Designing a minibinder for an AlpA family transcriptional regulator

How can a helical protein cover a hydrophobic patch while satisfying the charges and backbone groups around it? That is the problem posed by this site on an AlpA family transcriptional regulator from Burkholderiales, where strands and loops place valine, leucine and isoleucine among arginines.

Target sequence: MQVVHAAKPVVPRDRLLRLPDVEATTGCKKSTIYKLMKEGKFPPCVRITARMAAWPESAVLAWVQARIAGAEVQA

Starting binder, 87 residues: DEEEEEEGEGEDDAEITRDARRSYRQLRAMGLRSVSFRRYKRRWRRVHRRARALGLPPEERERRIMNGLLDMINAFLEEDARAAAAQ

The two are predicted to dock like this:
Amino acid sequence: MQVVHAAKPVVPRDRLLRLPDVEATTGCKKSTIYKLMKEGKFPPCVRITARMAAWPESAVLAWVQARIAGAEVQA
Amino acid sequence: DEEEEEEGEGEDDAEITRDARRSYRQLRAMGLRSVSFRRYKRRWRRVHRRARALGLPPEERERRIMNGLLDMINAFLEEDARAAAAQ
């Protein structure tokens, strides 16, 4: 009995990344990524199956861009 | 082009198909439109079948299955994205 159709969707035009790919893309280690997720500061993972979590590449890249924009230092 | 679906024993096979259906529903909810459940299930079951045929220790078999399923899913998502871009 399931679910919902209206949850915030992953955009399927992308790739799904497993944790090692997320580490490579963000430069963050596994422990940092999970900490940020707990704090609500990182995109949530998508549950593909009970045993497979993945992140949309576009969401991860958007997070990276937001950090770059917020960390800009031209001064 | 392997069309032959070999039903294994009922219990393992039913669980594999149940996982495939759950996974497919998630992808459909996220907007996957270009892939039928029949094609999805066939590829899903093929990943399991190939991994089981290798006779690997259980933990290696699971790892191979997980990697194969992710590869399969990303291939379908790419196909779907290309179809959407062509619209």

At the start, M30 on binder helix 1 rests against target V46. Along helix 3, L70, I73 and L77 gather around target L16, N74 hydrogen-bonds to that leucine's backbone, and A81 meets target R13. All structures and binding effects here are computed, and none has been checked by experiment.

1. Q: What does W44Y do in binder helix 2? A: Predicted binding is improved. The tryptophan only grazes target T49, whereas tyrosine hydrogen-bonds to the backbone of target I48, suggesting that its hydroxyl suits this strand. Binder Q26 and N67 also gain hydrogen bonds, to the target's C45 backbone and R18 respectively, although M30 and L77 lose hydrophobic contacts. W44Y is carried forward.

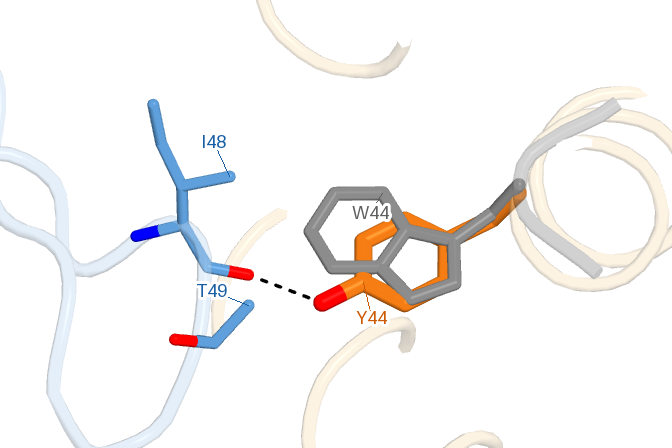
W44Y near target I48 and T49, with the old binder laid onto the new pose, the old side chain gray, the new orange and target residues blue. Only one of the repeated predictions is pictured each time, with dashes for its possible hydrogen bonds; the text counts only contacts that most of the models share.

2. Q: How does D1E+Y44W+M66D fare? A: It underperforms in silico. Restoring tryptophan trades the hydrogen bond to target I48 for simple packing. In helix 3, D66 keeps methionine's contact with target M52 but loses R18, while loop position 1 has no steady partner. Either loss could matter, and the W44Y design stays.

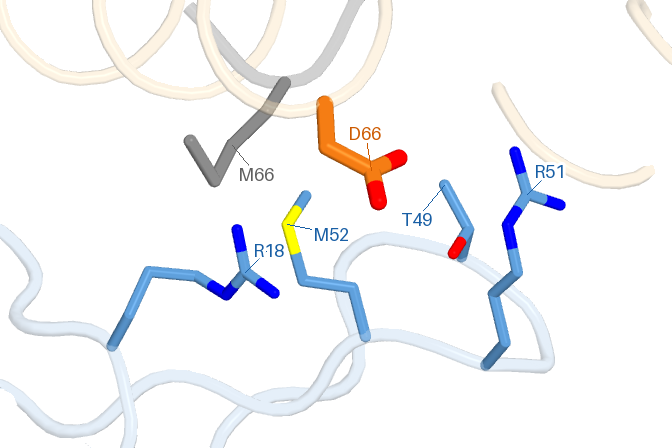
M66D beside target R18, T49, R51 and M52.

3. Q: What follows from Q26L+A81W+R82F? A: The calculation strongly disfavors it and finds no reliable binding pose. Leucine cannot make the hydrogen bonds that binder Q26 offers to the backbone of target C45 and R47. In helix 3, A81 had touched target R13 and R82 had no steady partner, but the three effects cannot be separated.

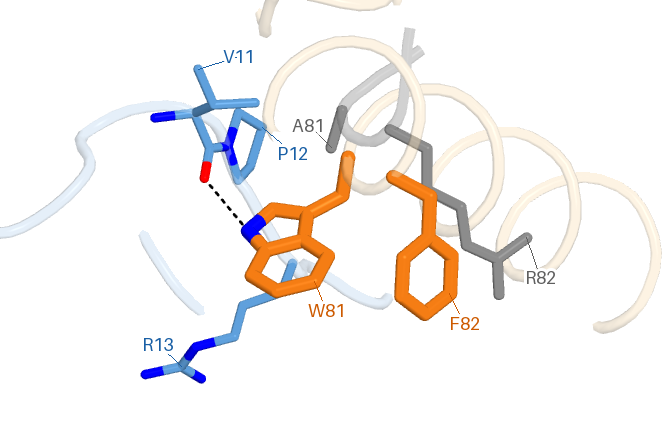
A81W+R82F near target V11, P12 and R13.

4. Q: What is the effect of L77W in helix 3? A: The predicted effect is negative. Leucine only brushes target D14 and R15, while tryptophan lies against D14, L16 and P56. Binder M30 regains target V46, but Q26 loses its bond to the target's C45 backbone. The larger ring may gain surface at the expense of fit nearby.

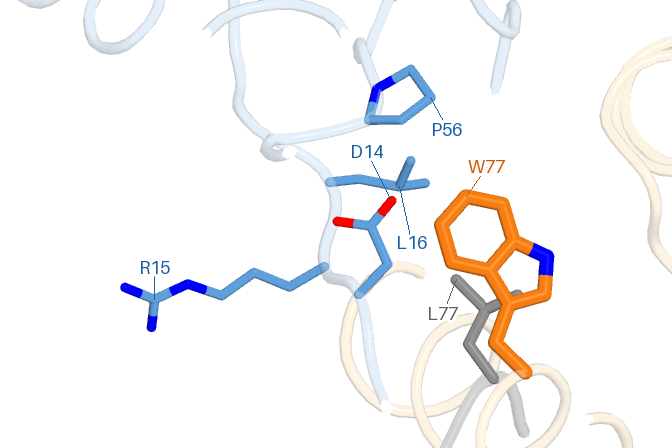
L77W among target D14, R15, L16 and P56.

5. Q: How does L70D+A81E compare? A: Predicted binding is sharply reduced, and the binder cannot be placed with confidence. Binder L70 had nestled against target L16, R18 and I48, where burying a carboxylate is probably costly. Glutamate replacing the alanine beside target R13 may also contribute.

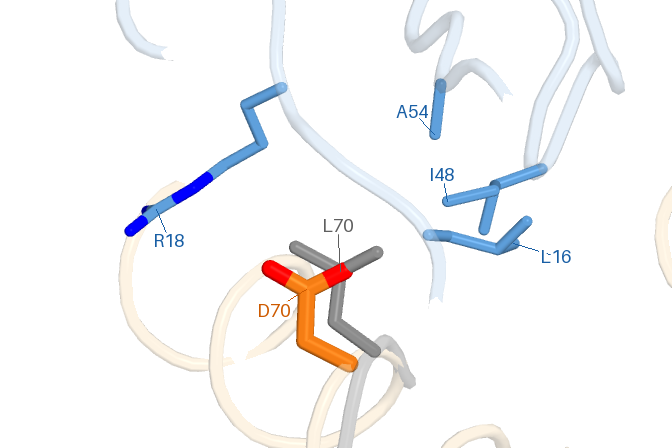
L70D, laid onto the earlier design's pose, near target L16, R18, I48 and A54.

6. Q: What happens with Q26W in helix 1? A: It is disfavored by the calculation, with no dependable pose. Glutamine had touched target V46 while bonding to the backbone of C45 and R47. A bulky indole probably cannot reproduce that polar fit along the strand.

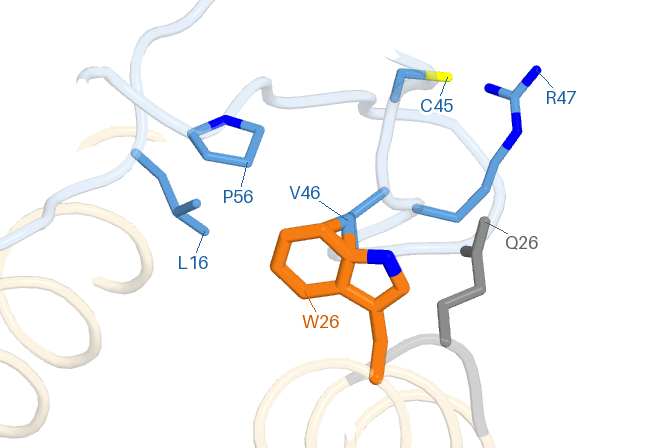
Q26W beside target C45, V46 and R47.

7. Q: What does D1G+M66N bring? A: It outperforms the best design so far in silico. Position 1 still has no steady target contact. The smaller, neutral N66 keeps target M52 and releases R18, while binder L70 gains M52 and binder D19 loses target T49. Repacking around M52 may help, though neither mutation is tested alone. Both are kept.

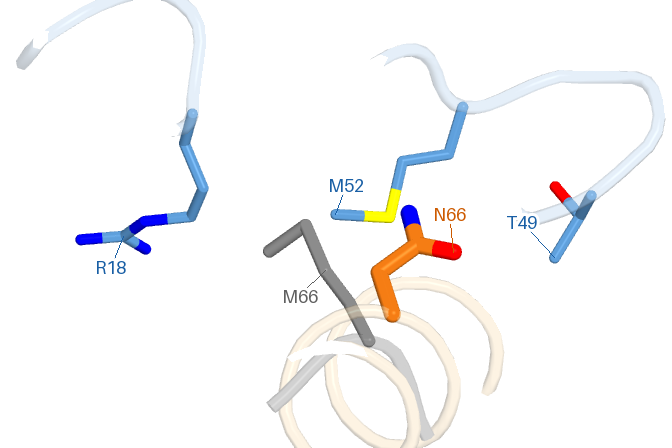
M66N near target R18, T49 and M52.

8. Q: How does L77W behave in this background? A: The predicted effect is strongly negative. Leucine's contacts with target D14 and R15 give way to tryptophan's with D14 and L16, and binder A81 loses target R13. The ring may disturb how helix 3 sits against this loop.

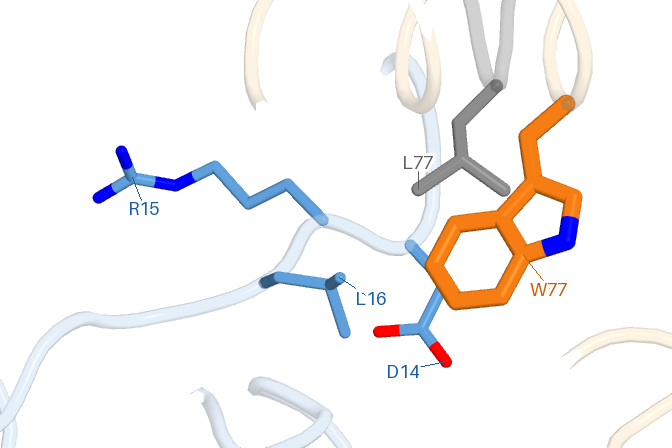
L77W beside target D14, R15 and L16.

9. Q: What does N66D change? A: Predicted binding is reduced. Either side chain touches target M52, but with aspartate, binder L70 loses M52 and binder S23 loses target I48. Since size hardly changes, the negative charge or the missing amide donor is the likely cause, despite the target arginines nearby.

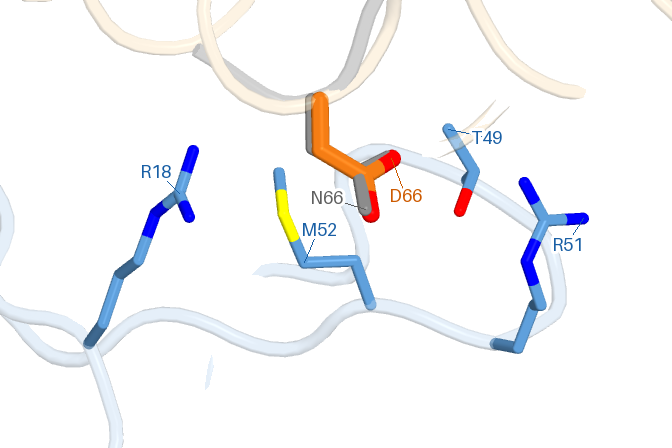
N66D near target R18, T49, R51 and M52.

10. Q: How does Q26E+H48Y+A75S fare? A: It is favored by the calculation. E26 preserves glutamine's contact with target V46 and its bond to the R47 backbone, and adds a salt bridge to R47. Nearby, binder R22 gains target R47, and D19 gains target T49 and A50. Binder Y48 only skims T49, and S75 has no steady partner. The charge pair is a plausible but unisolated cause, and all three mutations go forward.

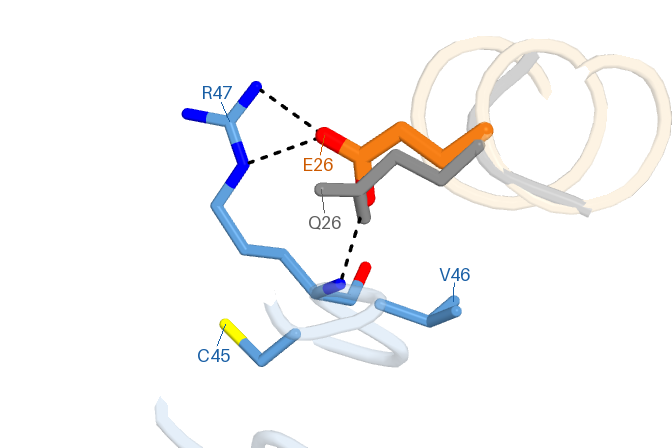
Q26E beside target C45, V46 and R47, with the old binder laid onto the new pose.

11. Q: What does L77W do with E26 in place? A: It underperforms in silico. Tryptophan keeps leucine's contact with target L16 and adds D14 and P56, while binder M30 moves from target L16 to P44, C45 and V46. These contacts do not explain the decline.

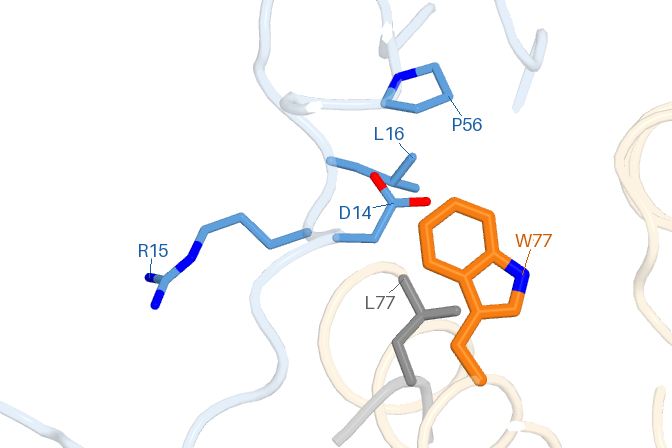
L77W near target D14, R15, L16 and P56.

12. Q: What comes of P58A+R64A+L77W, all in helix 3? A: Predicted binding is greatly reduced. Position 77 exchanges target L16 for D14, and binder M30 shifts as in design 11. Positions 58 and 64 lack steady target contacts before and after, so any influence they have is probably indirect.

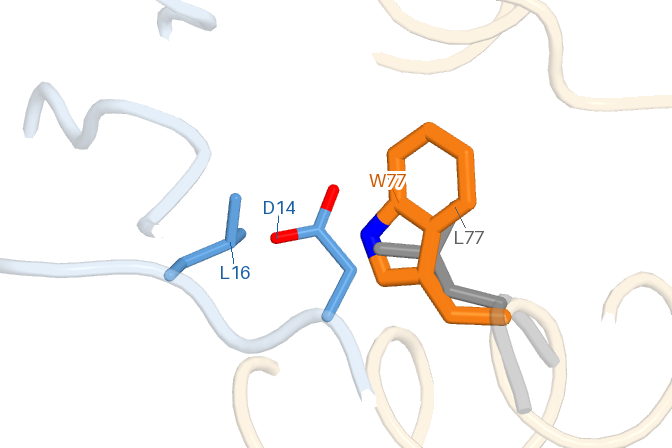
L77W beside target D14 and L16, with the old binder laid onto the new pose.

13. Q: How does D19V+Y44H+L70H compare? A: The predicted effect is negative. V19 loses the hydrogen bond to the backbone of target A50, and the shorter H44 loses the one to I48. H70 trades packing against target L16 for a bond to its backbone and touches R18 and I48, which apparently fails to compensate.

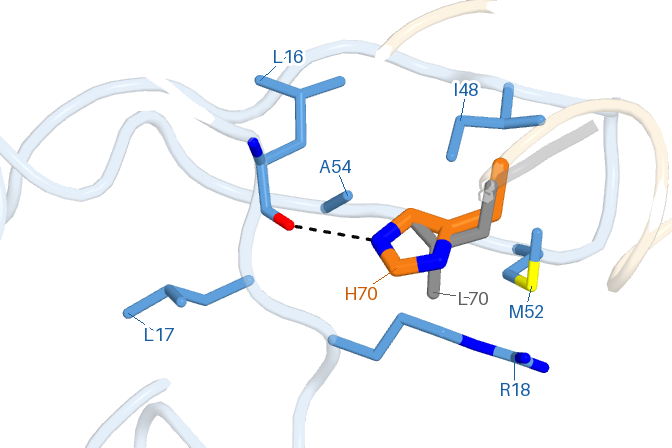
L70H among target L16, R18, I48 and M52.

14. Q: What happens with E26Y+M30R in helix 1? A: It underperforms by a wide margin in silico. Y26 retains target V46 but gives up the salt bridge and backbone bond to R47. Where methionine lay against target L16 and P56, arginine merely brushes D14 and P56. A new salt bridge from binder D80 to target R13 seems a poor exchange.

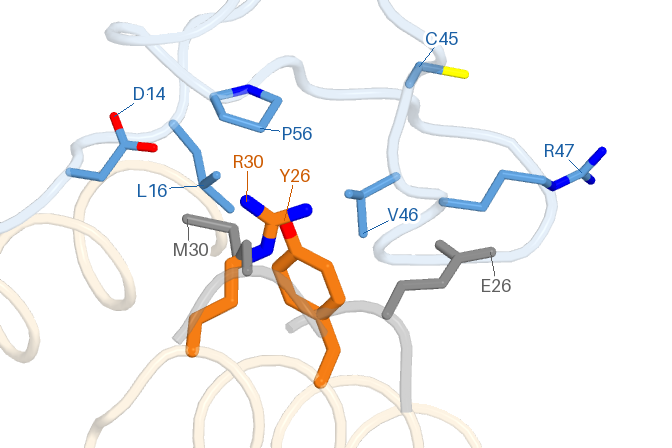
E26Y+M30R near target D14, L16, V46, R47 and P56.

15. Q: What is the effect of D19Y+N66R+L70Y? A: The calculation disfavors it. Y70 bonds to the backbone of target L16 and extends to L17 and M52, and R66 still touches M52. However, Y19 loses the bond to target A50, and binder S23 and E26 lose packing against target I48 and R47 respectively. The added bulk may unsettle helix 1.

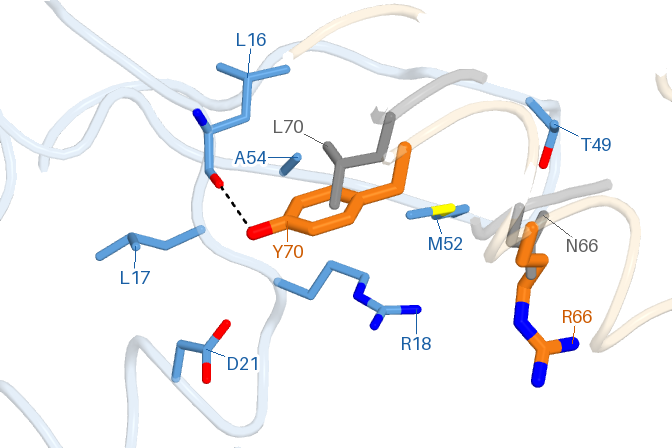
L70Y+N66R beside target L16, L17, R18 and M52.

16. Q: What does R64A+L77W+D80N do? A: The predicted effect is positive. Where leucine touched target L16, W77 lies against D14, R15 and P56 and hydrogen-bonds to D14, a bond absent from the earlier L77W designs. Binder M30 moves onto target P44, C45 and V46, while D19 releases target T49 and A50. A64 and N80 have no steady partners, but removing the charge of binder D80 may ease the approach to acidic D14. L77W alone underperforms, so the gain belongs to the combination, which is kept.

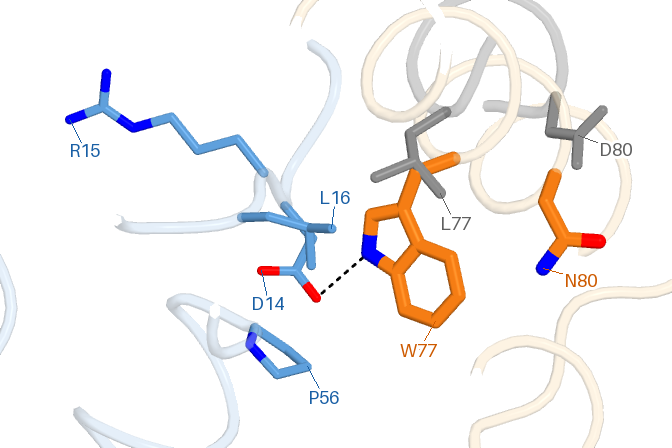
L77W+D80N near target D14, R15, L16 and P56.

17. Q: How does S23E+L70S+W77Y fare? A: Predicted binding is much reduced, and no trustworthy pose emerges. Binder S23 had sat lightly against target V46, R47 and I48, L70 against R18, and W77 had bonded to D14. Crowding by glutamate, lost hydrophobic bulk and tyrosine's different donor geometry are all possible causes.

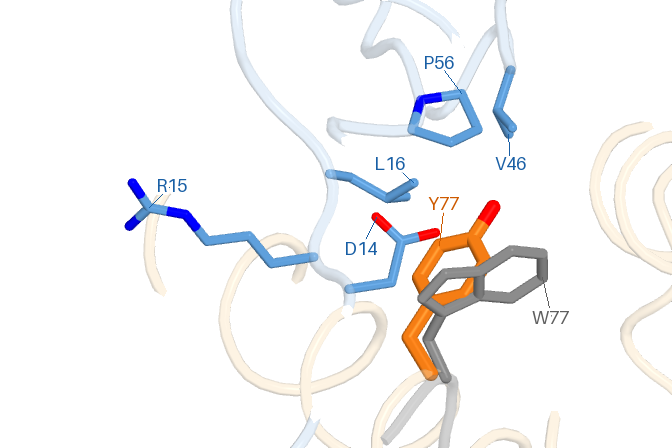
W77Y, laid onto the earlier design's pose, near target D14, R15, L16 and P56.

18. Q: What follows from E26V? A: It is strongly disfavored by the calculation. Valine touches target V46 but cannot supply glutamate's salt bridge or backbone bond to R47. The pose shifts, and binder R22 loses its bonds to the backbone of target R47 and T49. New contacts elsewhere do not rescue the design, suggesting that E26 anchors helix 1.

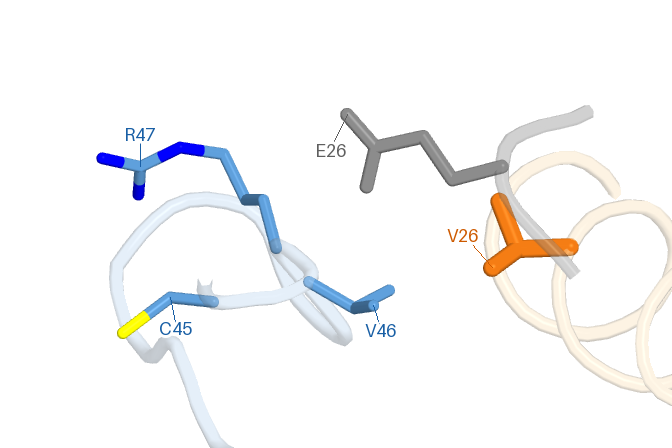
E26V beside target C45, V46 and R47.

19. Q: What does M30N+L70I+E78Y bring? A: The predicted effect is large and negative. N30 keeps target P56 but loses P44, C45 and V46. I70 swaps target R18 for L16 and M52, and Y78 meets target R13, where glutamate had grazed P12 and D14. Losing methionine's hydrophobic reach is a likely cost, though it is not isolated.

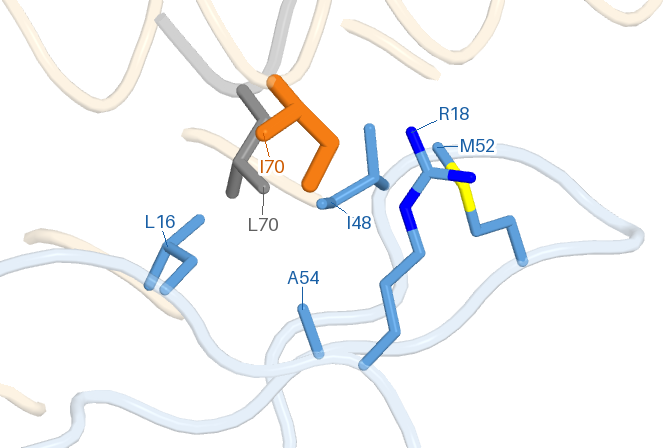
L70I among target L16, R18, I48 and M52.

The best design overall is design 16, which far outperforms the start in silico. It carries D1G+Q26E+W44Y+H48Y+R64A+M66N+A75S+L77W+D80N.

Final sequence: GEEEEEEGEGEDDAEITRDARRSYRELRAMGLRSVSFRRYKRRYRRVYRRARALGLPPEERERAINNGLLDMINSFWEENARAAAAQ

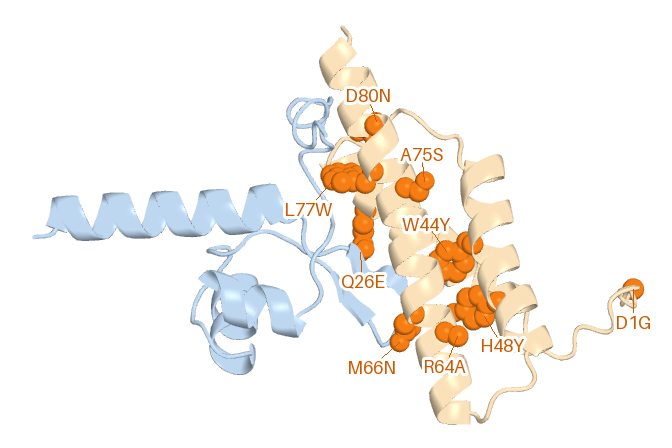
The final complex, with the target pale blue, the binder pale orange and side chains that differ from the start as orange spheres.

What does this target want from a binder? The predictions favor polar side chains that satisfy the backbone of its strand from R47 to T49. Binder E26 bonds to target R47 and pairs with its charge, Y44 reaches target I48, and R22 bonds to target R47 and T49. Around them, binder L27, M30, L69, L70 and I73 provide hydrophobic cover for the surface around target L16, V46 and I48. Helix 3 adds polar links from E62 to target R51, N67 to target R18 and N74 to the target's L16 backbone.

The calculation prefers a neutral amide to an acid at binder position 66, and favors tryptophan at 77 only alongside R64A+D80N, where it bonds to target D14. It argues most clearly against hydrophobic or aromatic residues at 26. Replacing M30 or L70 is also disfavored in every design that tries it, although always in the company of other mutations.